Shaping a minibinder for a Fretibacterium metal-dependent transcriptional regulator

The surface this binder covers is mostly helical, with a patch of phenylalanines and leucines in the middle and polar and charged side chains around the rim. It belongs to a metal-dependent transcriptional regulator from Fretibacterium, and a 67-residue minibinder meets it mainly with its first two helices. Nothing here is measured at the bench: structures and binding outcomes alike are computed predictions.

The target, possibly a single domain of the protein: MITARIEDYLEELFLLESTGRTVTVTDLAERLKITKGTVTATVQKLVDQGFLNHERYGALHLTDSGRRKGLVVFRRHEGLRAFFHELLGLDREQSSEMACCMEHYIDTITEERLYALLEYFRRARAEREPWVDEAFVALEKPILLPLPLTLSQEGAKGQLIRLTADEPLRKRLMDSGFTSGTSVTLLQVKDGNYTVQVKRRSLDLPLNEAATVWILAS

The starting binder: GLSASDLAAFMRYRAEQVDTEEELEQLFDFVRRELAKSDDGGDAAEVLPEMERDKFAGLARIKRERR

Co-folded model of the target and the binder:
């Protein structure tokens, strides 16, 4: 079984080898920010698993299997980093940190779809399609999503967008003032009871009824 | 072997990260050697020009940075 730590080693070894550098336990320990003793134990594991050769004079070289795994881990990292940076607009450092945290846990289908979306976006950006700029403007503004009262904070104010209740509850709520566009305020939440203000009235709704009342905060 | 498309993506990323012309030459030599071993043999001709462009762009960047 390949662990997240083993994958970190293989990725780093691949990166170091790619620039012609002779890689030692010391180099790896410095790059991974861990002790030489820990590296030595893990290197033996990599050798036993067929990913690494420990050659004369302390040199470490990946096997073909080790190179394949190292490149795969790099590919997952880069796909995630680019997604966070290029599509979500996060800065380089935050994007890299998020990628490092997640790269060991995404599956092949997720990775493939990330790359497909990245390629589509990169093409649209290179062609200066106007929706790219519009998307970034949208990302900078908070999205005000309708929420049911049960997910709203105490004191939340908003406009009624939707009732998901079936009859007869729907009719009773509408008769109480819950009509489209009406201002709704969640005054208090206590023991599963939602005290709600609508049209100058206060109503107490149990959780199952409050869950059907969706407001867009203002 | 390593996939040609994966090697091309790796070359593009690393060419922008290396600090010296020597490292960039070593990177390109490494990727070219791995591409020659690729199981995807038919794709090598398509990605090599991209990798050469990435190498050239990397060289230009390094010279600009005074490094």
């Amino acid at each position: 079984m390949i662990t997240a730590r083993i994958e970190d080693y293989l990725e780093e070894l691949f990166l170091l080898e790619s620039t012609g550098r002779t890689v030692t336990v010391t180099d790896l320990a410095e790059r991974l920010k861990i002790t030489k003793g820990t590296v030595t134990a893990t290197v033996q594991k990599l050798v036993d698993q067929g990913f690494l050769n420990h050659e004369r004079y302390g040199a470490l070289h990946l096997t073909d299997s080790g190179r394949r795994k190292g490149l795969v881990v790099f590919r997952r990292h880069e796909g995630l980093r680019a997604f966070f940076h290029e599509l979500l607009g996060l800065d380089r450092e935050q994007s890299s940190e998020m990628a490092c945290c997640m790269e060991h846990y995404i599956d092949t289908i997720t990775e493939e779809r990330l790359y497909a979306l990245l390629e589509y976006f990169r093409r649209a950006r290179a062609e200066r399609e106007p929706w790219v700029d519009e998307a970034f403007v949208a990302l900078e503004k908070p999205i005000l999503l309708p929420l049911p009262l049960t997910l709203s904070q105490e004191g939340a104010k908003g406009q009624l967008i939707r009732l998901t209740a079936d009859e007869p509850l729907r009719k009773r709520l509408m008769d109480s003032g819950f009509t489209s566009g009406t201002s709704v305020t969640l005054l208090q939440v206590k023991d599963g009871n939602y005290t709600v203000q609508v049209k100058r009235r206060s109503l107490d709704l149990p959780l199952n009824e409050a869950a059907t009342v969706w407001i867009l905060a203002s | 072997g390593l996939s040609a498309s994966d090697l091309a993506a790796f070359m593009r990323y690393r060419a922008e990260q290396v600090d010296t012309e020597e490292e960039l030459e070593q990177l390109f030599d490494f990727v070219r050697r791995e591409l020659a071993k690729s199981d995807d043999g038919g794709d090598a001709a398509e990605v090599l020009p991209e990798m050469e462009r990435d190498k050239f762009a990397g060289l230009a960047r390094i010279k600009r940075e005074r490094r």

At the outset, F10 on binder helix 1 nestles among target F14, L15, S18, L71 and F74, while F30 on helix 2 lies against target F14, E17 and S18. Binder D6, E34 and K37 form salt bridges with target R75, R67 and D64, respectively. Each variant is built from the best design so far, the incumbent, and compared with it.

Suppose you might order the Y13->L variant, altered in helix 1. Does it bind better or worse than the starting design?

Result: Far better; predicted binding improves greatly, and this becomes the incumbent. The tyrosine touches target F74 and E78, whereas the leucine rests on F74 alone. Binder R14 and Q17 now reach F74 too, and binder G1 gains a backbone hydrogen bond to target R68, although the helix 2 salt bridges disappear. A smaller hydrophobic side chain may let helix 1 settle around F74.

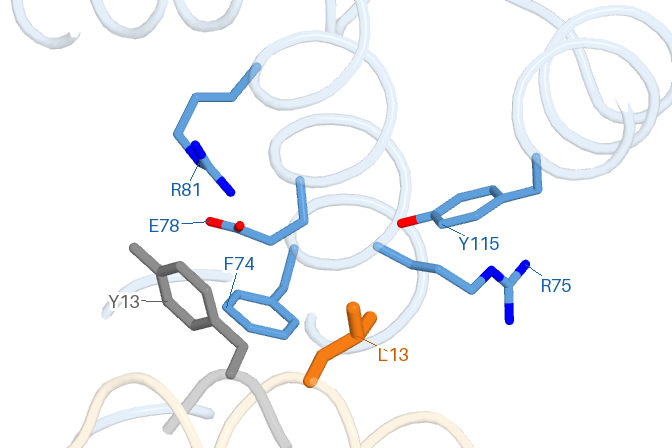
Y13->L near target F74 and E78, with the old side chain in gray, the new one in orange and target residues in blue. Throughout, dashed lines are the polar contacts of just the one model drawn; the text goes by what most predictions agree on, which may be fewer bonds.

True or false: relative to the incumbent, K37->Q in helix 2 would favor binding.

Result: False; it is predicted to disfavor binding. The lysine sits near the like-charged target R67, and the glutamine has no lasting contact. Binder G1 also moves its hydrogen bond from target R68 to D64. Removing a repulsion ought to help, so the contacts do not readily explain the loss.

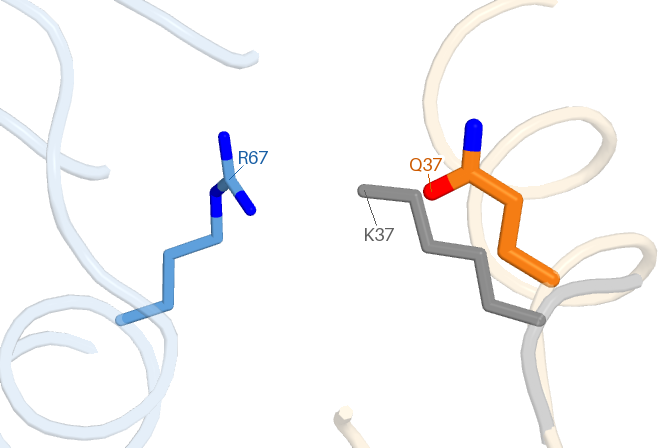
K37->Q beside target R67.

Does combining R14->I, Q26->N and A45->P, one in each helix, sacrifice binding strength?

Result: Yes, a great deal of predicted strength is sacrificed. In the incumbent, binder R14 lies against target L15 and F74, Q26 touches target T19, and A45 has no regular partner on the target. The variant cannot be placed reliably, and the blame cannot be divided among the replacements.

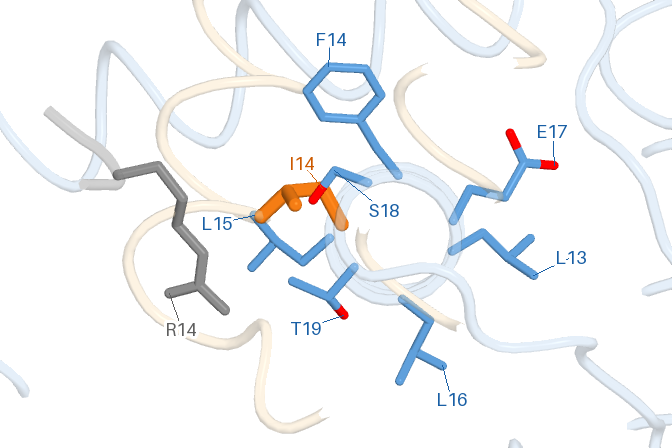
R14->I, laid onto the incumbent's pose, near target F14, L15 and S18.

Would a variant with D6->L and F10->Y in helix 1 and L27->Q in helix 2 bind better or worse?

Result: Far worse; computed binding drops steeply, with no dependable bound arrangement. Leucine cannot keep D6's salt bridge to target R75, and tyrosine brings a hydroxyl into F10's largely oily surroundings. Either could hurt, as could replacing L27, although it only grazes target S18.

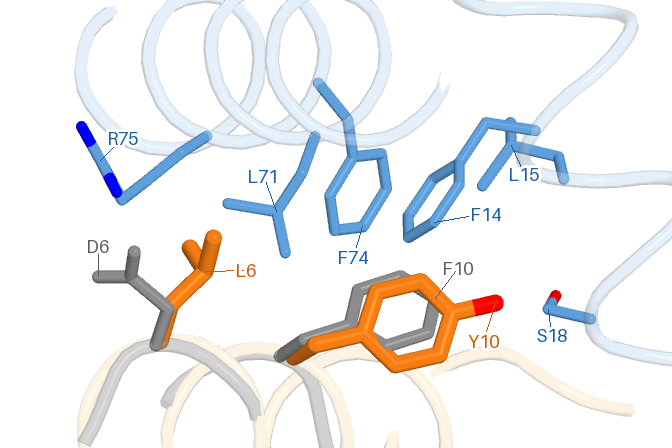
F10->Y and D6->L, laid onto the incumbent's pose, with target F14, L71, F74 and R75.

True or false: L27->R alone would favor binding.

Result: False; it strongly disfavors modelled binding. Where leucine just brushes target S18, arginine hydrogen-bonds to it and also leans on target T19. Meanwhile, binder Q17 loses touch with target F74. The extra local contact may come at the expense of the fit elsewhere.

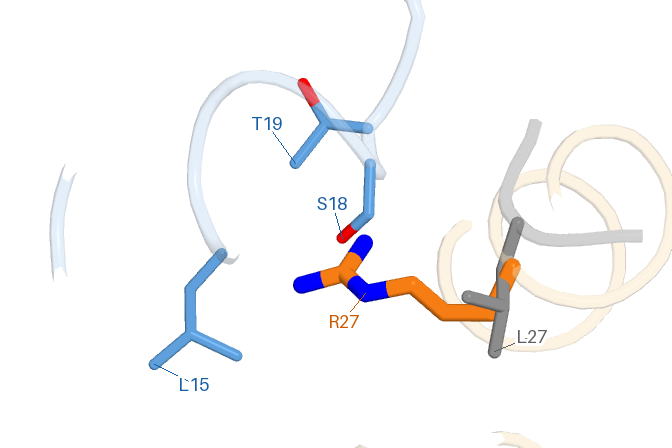
L27->R with target L15, S18 and T19.

Do L13->D in helix 1 and E23->N and F30->N in helix 2 together sacrifice strength?

Result: Yes, predicted strength falls sharply, and no trustworthy complex emerges. Binder L13 covers target F74, F30 covers target F14, E17 and S18, and E23 merely skims target T19. Trading two hydrophobic side chains for small polar ones is a likely cause, though neither is tested alone.

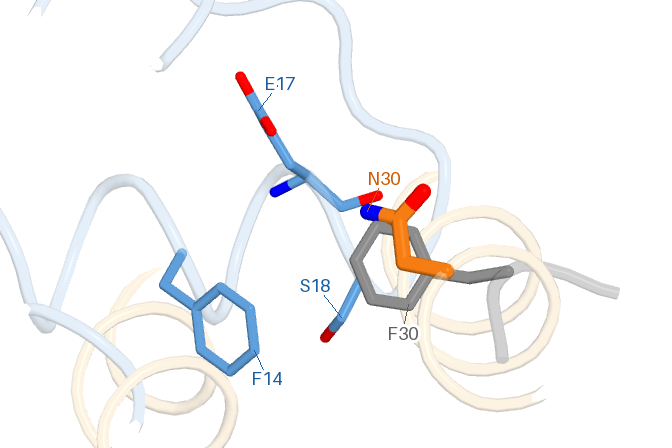
F30->N, laid onto the incumbent's pose, with target F14, E17 and S18.

If you order A9->Q, Q26->N and G41->P together, in helices 1, 2 and 3, should you expect better or worse binding?

Result: Better; predicted binding improves, and all three pass into the new incumbent. Binder Q9 reaches target R75, which alanine does not. N26 keeps the contact with target T19 and adds a hydrogen bond to its backbone, while P41, like the glycine, has no stable contact. Binder E34 and K37 also regain their salt bridges to target R67 and D64. The credit belongs to the set.

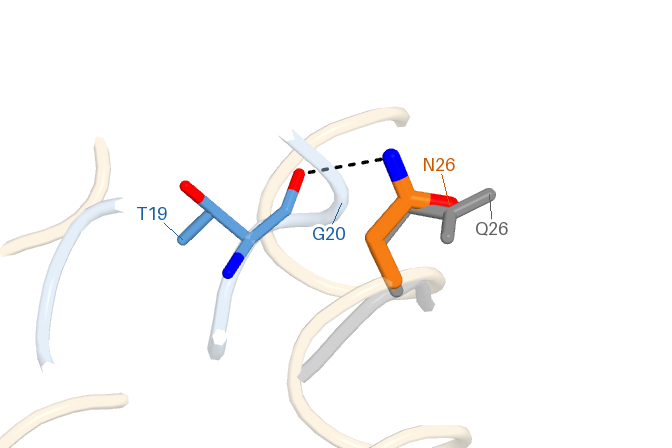
Q26->N beside target T19 and G20.

True or false: relative to this incumbent, R14->I by itself would favor binding.

Result: False; it is expected to disfavor binding heavily, and the binder's placement becomes uncertain. Arginine's long side chain stretches across target L15 and F74, which a short, branched isoleucine probably cannot do. This replacement could be enough to explain the earlier loss in combination.

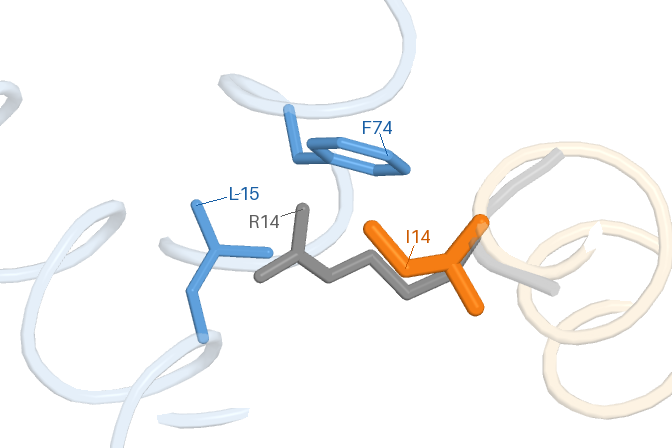
R14->I with target L15 and F74.

Does L27->R sacrifice strength now that N26 is its neighbor?

Result: Yes, the predicted sacrifice is again large. Leucine's backbone hydrogen-bonds to the backbone of target S18. Arginine also bonds to S18 and presses against it, but binder R14, Q17 and E23 let go of target L15, F74 and T19, respectively. The longer side chain seems to unsettle the wider interface.

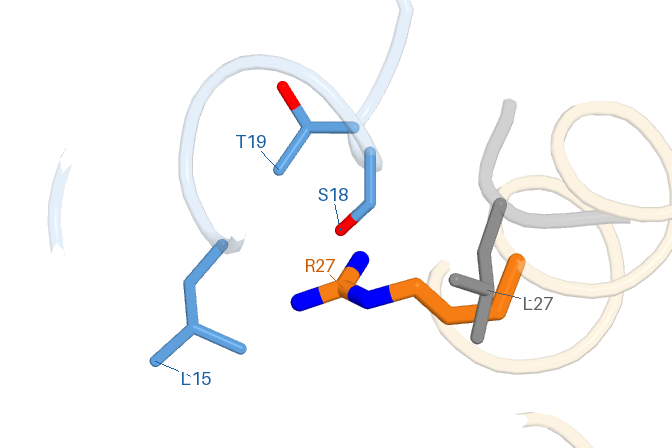
L27->R near target L15, S18 and T19.

Does the Q17->R variant, changed in helix 1, bind better or worse than the incumbent?

Result: Worse; modelled binding drops. Glutamine rests on target F74 and hydrogen-bonds to target E78. Arginine gives up both and ends up near target R81 and R92, where its positive charge is presumably unwelcome.

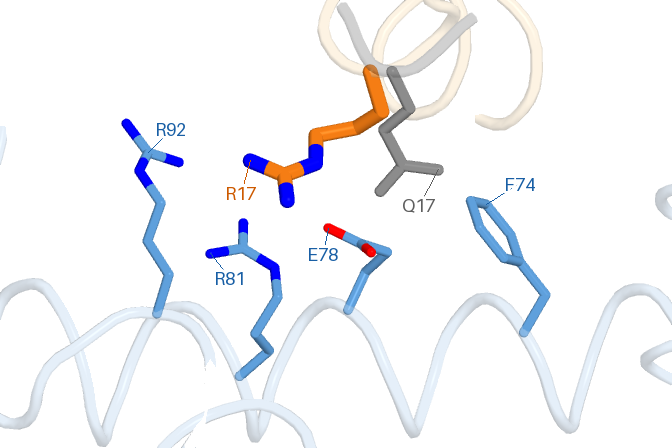
Q17->R among target F74, E78, R81 and R92.

True or false: D6->Y and F10->L in helix 1, with E34->W in helix 2, would favor binding.

Result: False; predicted binding is far weaker, without a convincing docked structure. The aromatic replacements remove the acids that pair with target R75 and R67, and leucine offers the central patch less surface than F10 does. Any of these may contribute.

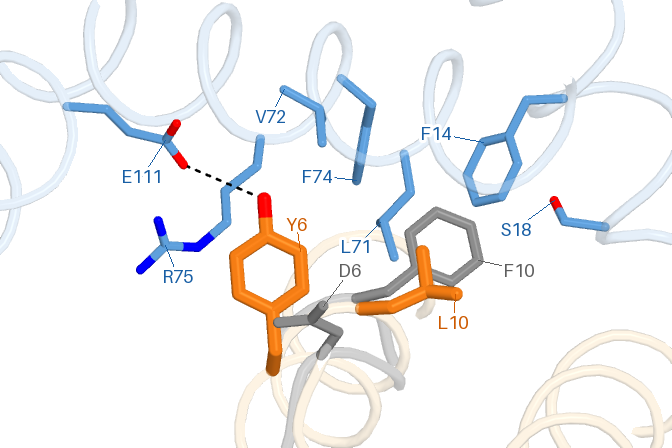
F10->L and D6->Y with target F14, L71, F74 and R75.

Does Q9->G in helix 1 sacrifice binding strength?

Result: No, computed strength is roughly preserved, and the incumbent keeps Q9. Glycine loses the contact with target R75, which suggests that this contact adds little to the earlier three-replacement gain.

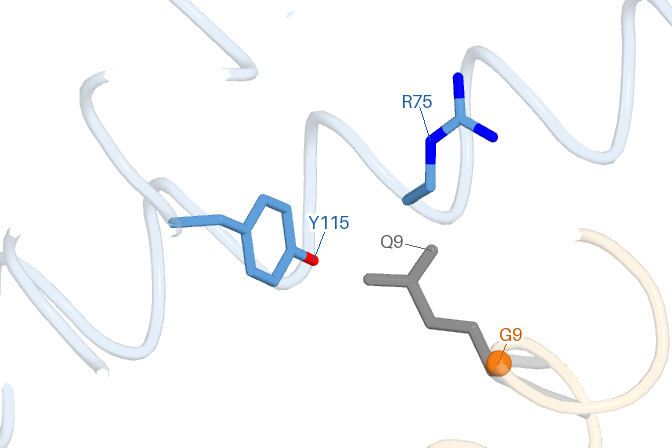
Q9->G near target R75 and Y115.

Consider ordering Q17->R, L27->R and F30->W together. Is binding better or worse?

Result: Worse; predicted binding drops. Binder R17 now forms a salt bridge with target E78 but stays near target R81. R27 hydrogen-bonds to target S18 and the L15 backbone, and W30 keeps phenylalanine's contacts while bonding to the backbone of target E17. Against that, binder R14 leaves target L15, E23 leaves target T19, and N26 loses its hydrogen bond. The new bonds apparently do not repay those costs.

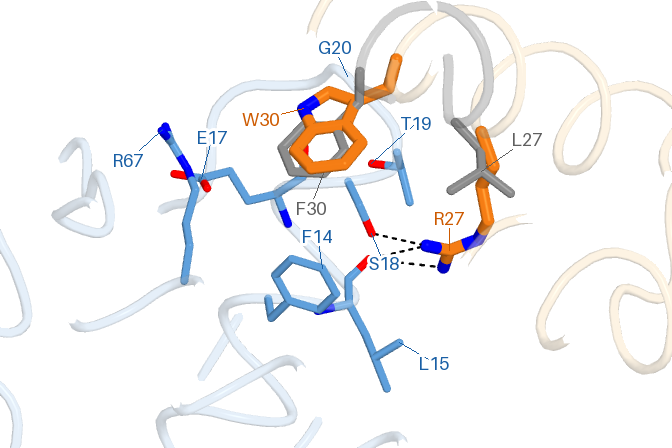
F30->W and L27->R with target F14, L15, E17, S18 and T19.

True or false: N26->T in helix 2 would favor binding.

Result: False; it disfavors binding in the prediction. Threonine still touches target T19 but lacks asparagine's hydrogen bond to its backbone. Binder L27's backbone bond to target S18 goes too, as do the contacts of binder Q17 and E23 with target F74 and T19. The asparagine amide may hold this edge in register.

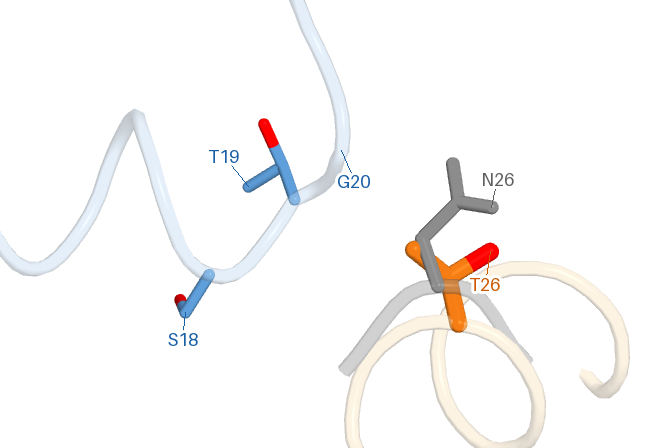
N26->T beside target S18, T19 and G20.

Do R14->P and Q17->A in helix 1, with E23->Q in helix 2, sacrifice strength?

Result: Yes, modelled strength falls a long way, leaving no reliable pose. The original side chains contact target L15, F74, E78 and T19 between them. Proline probably distorts the helix as well as removing arginine's reach, and alanine cannot make glutamine's hydrogen bond, but the effects are not separated.

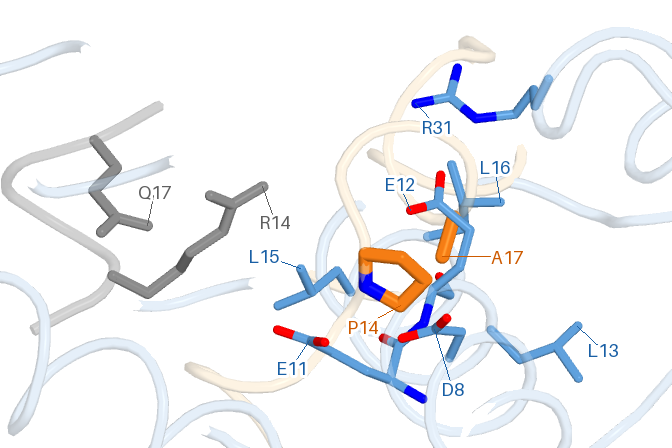
R14->P and Q17->A, laid onto the incumbent's pose, near target E11, E12 and L15.

Would the D19->E variant, changed in the loop between helices 1 and 2, bind better or worse?

Result: Neither; predicted binding is about the same, and the incumbent stays. Neither acid makes lasting contact with the target, so the extra length probably has nothing to act on.

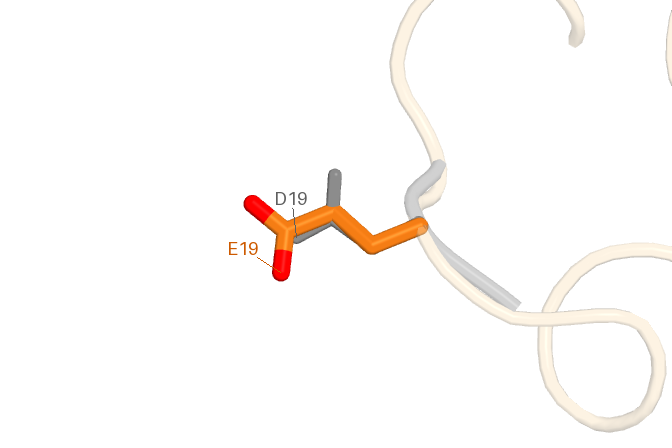
D19->E, with no target residue close enough to be drawn.

The best design overall carries Y13->L, A9->Q, Q26->N and G41->P. It is predicted to bind far better than the start, with a confidently modelled interface.

Its sequence: GLSASDLAQFMRLRAEQVDTEEELENLFDFVRRELAKSDDPGDAAEVLPEMERDKFAGLARIKRERR

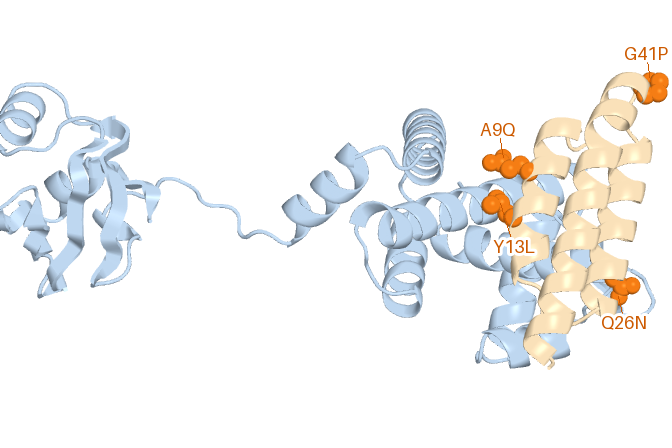
The whole final complex, with the target pale blue, the binder pale orange and the side chains that differ from the start as orange spheres.

For this target, the predictions favor close hydrophobic cover of its F14, L15, L71 and F74. On the binder, that means phenylalanines at 10 and 30, leucine rather than tyrosine at 13, and the long arginine at 14. Positions 13 and 14 have direct support from single replacements, while 10 and 30 change only in combinations.

Around the rim, they favor well-placed polar groups on the binder: a neutral Q17 for target E78, N26 for the backbone of target T19, and lysine over glutamine at 37. Binder D6 and E34 supply salt bridges, though their individual worth is untested. The replacements to avoid are arginine at 17 or 27, isoleucine at 14, threonine at 26 and, probably, small polar residues over the hydrophobic patch. A new hydrogen bond is no predicted bargain when established contacts are lost along with it.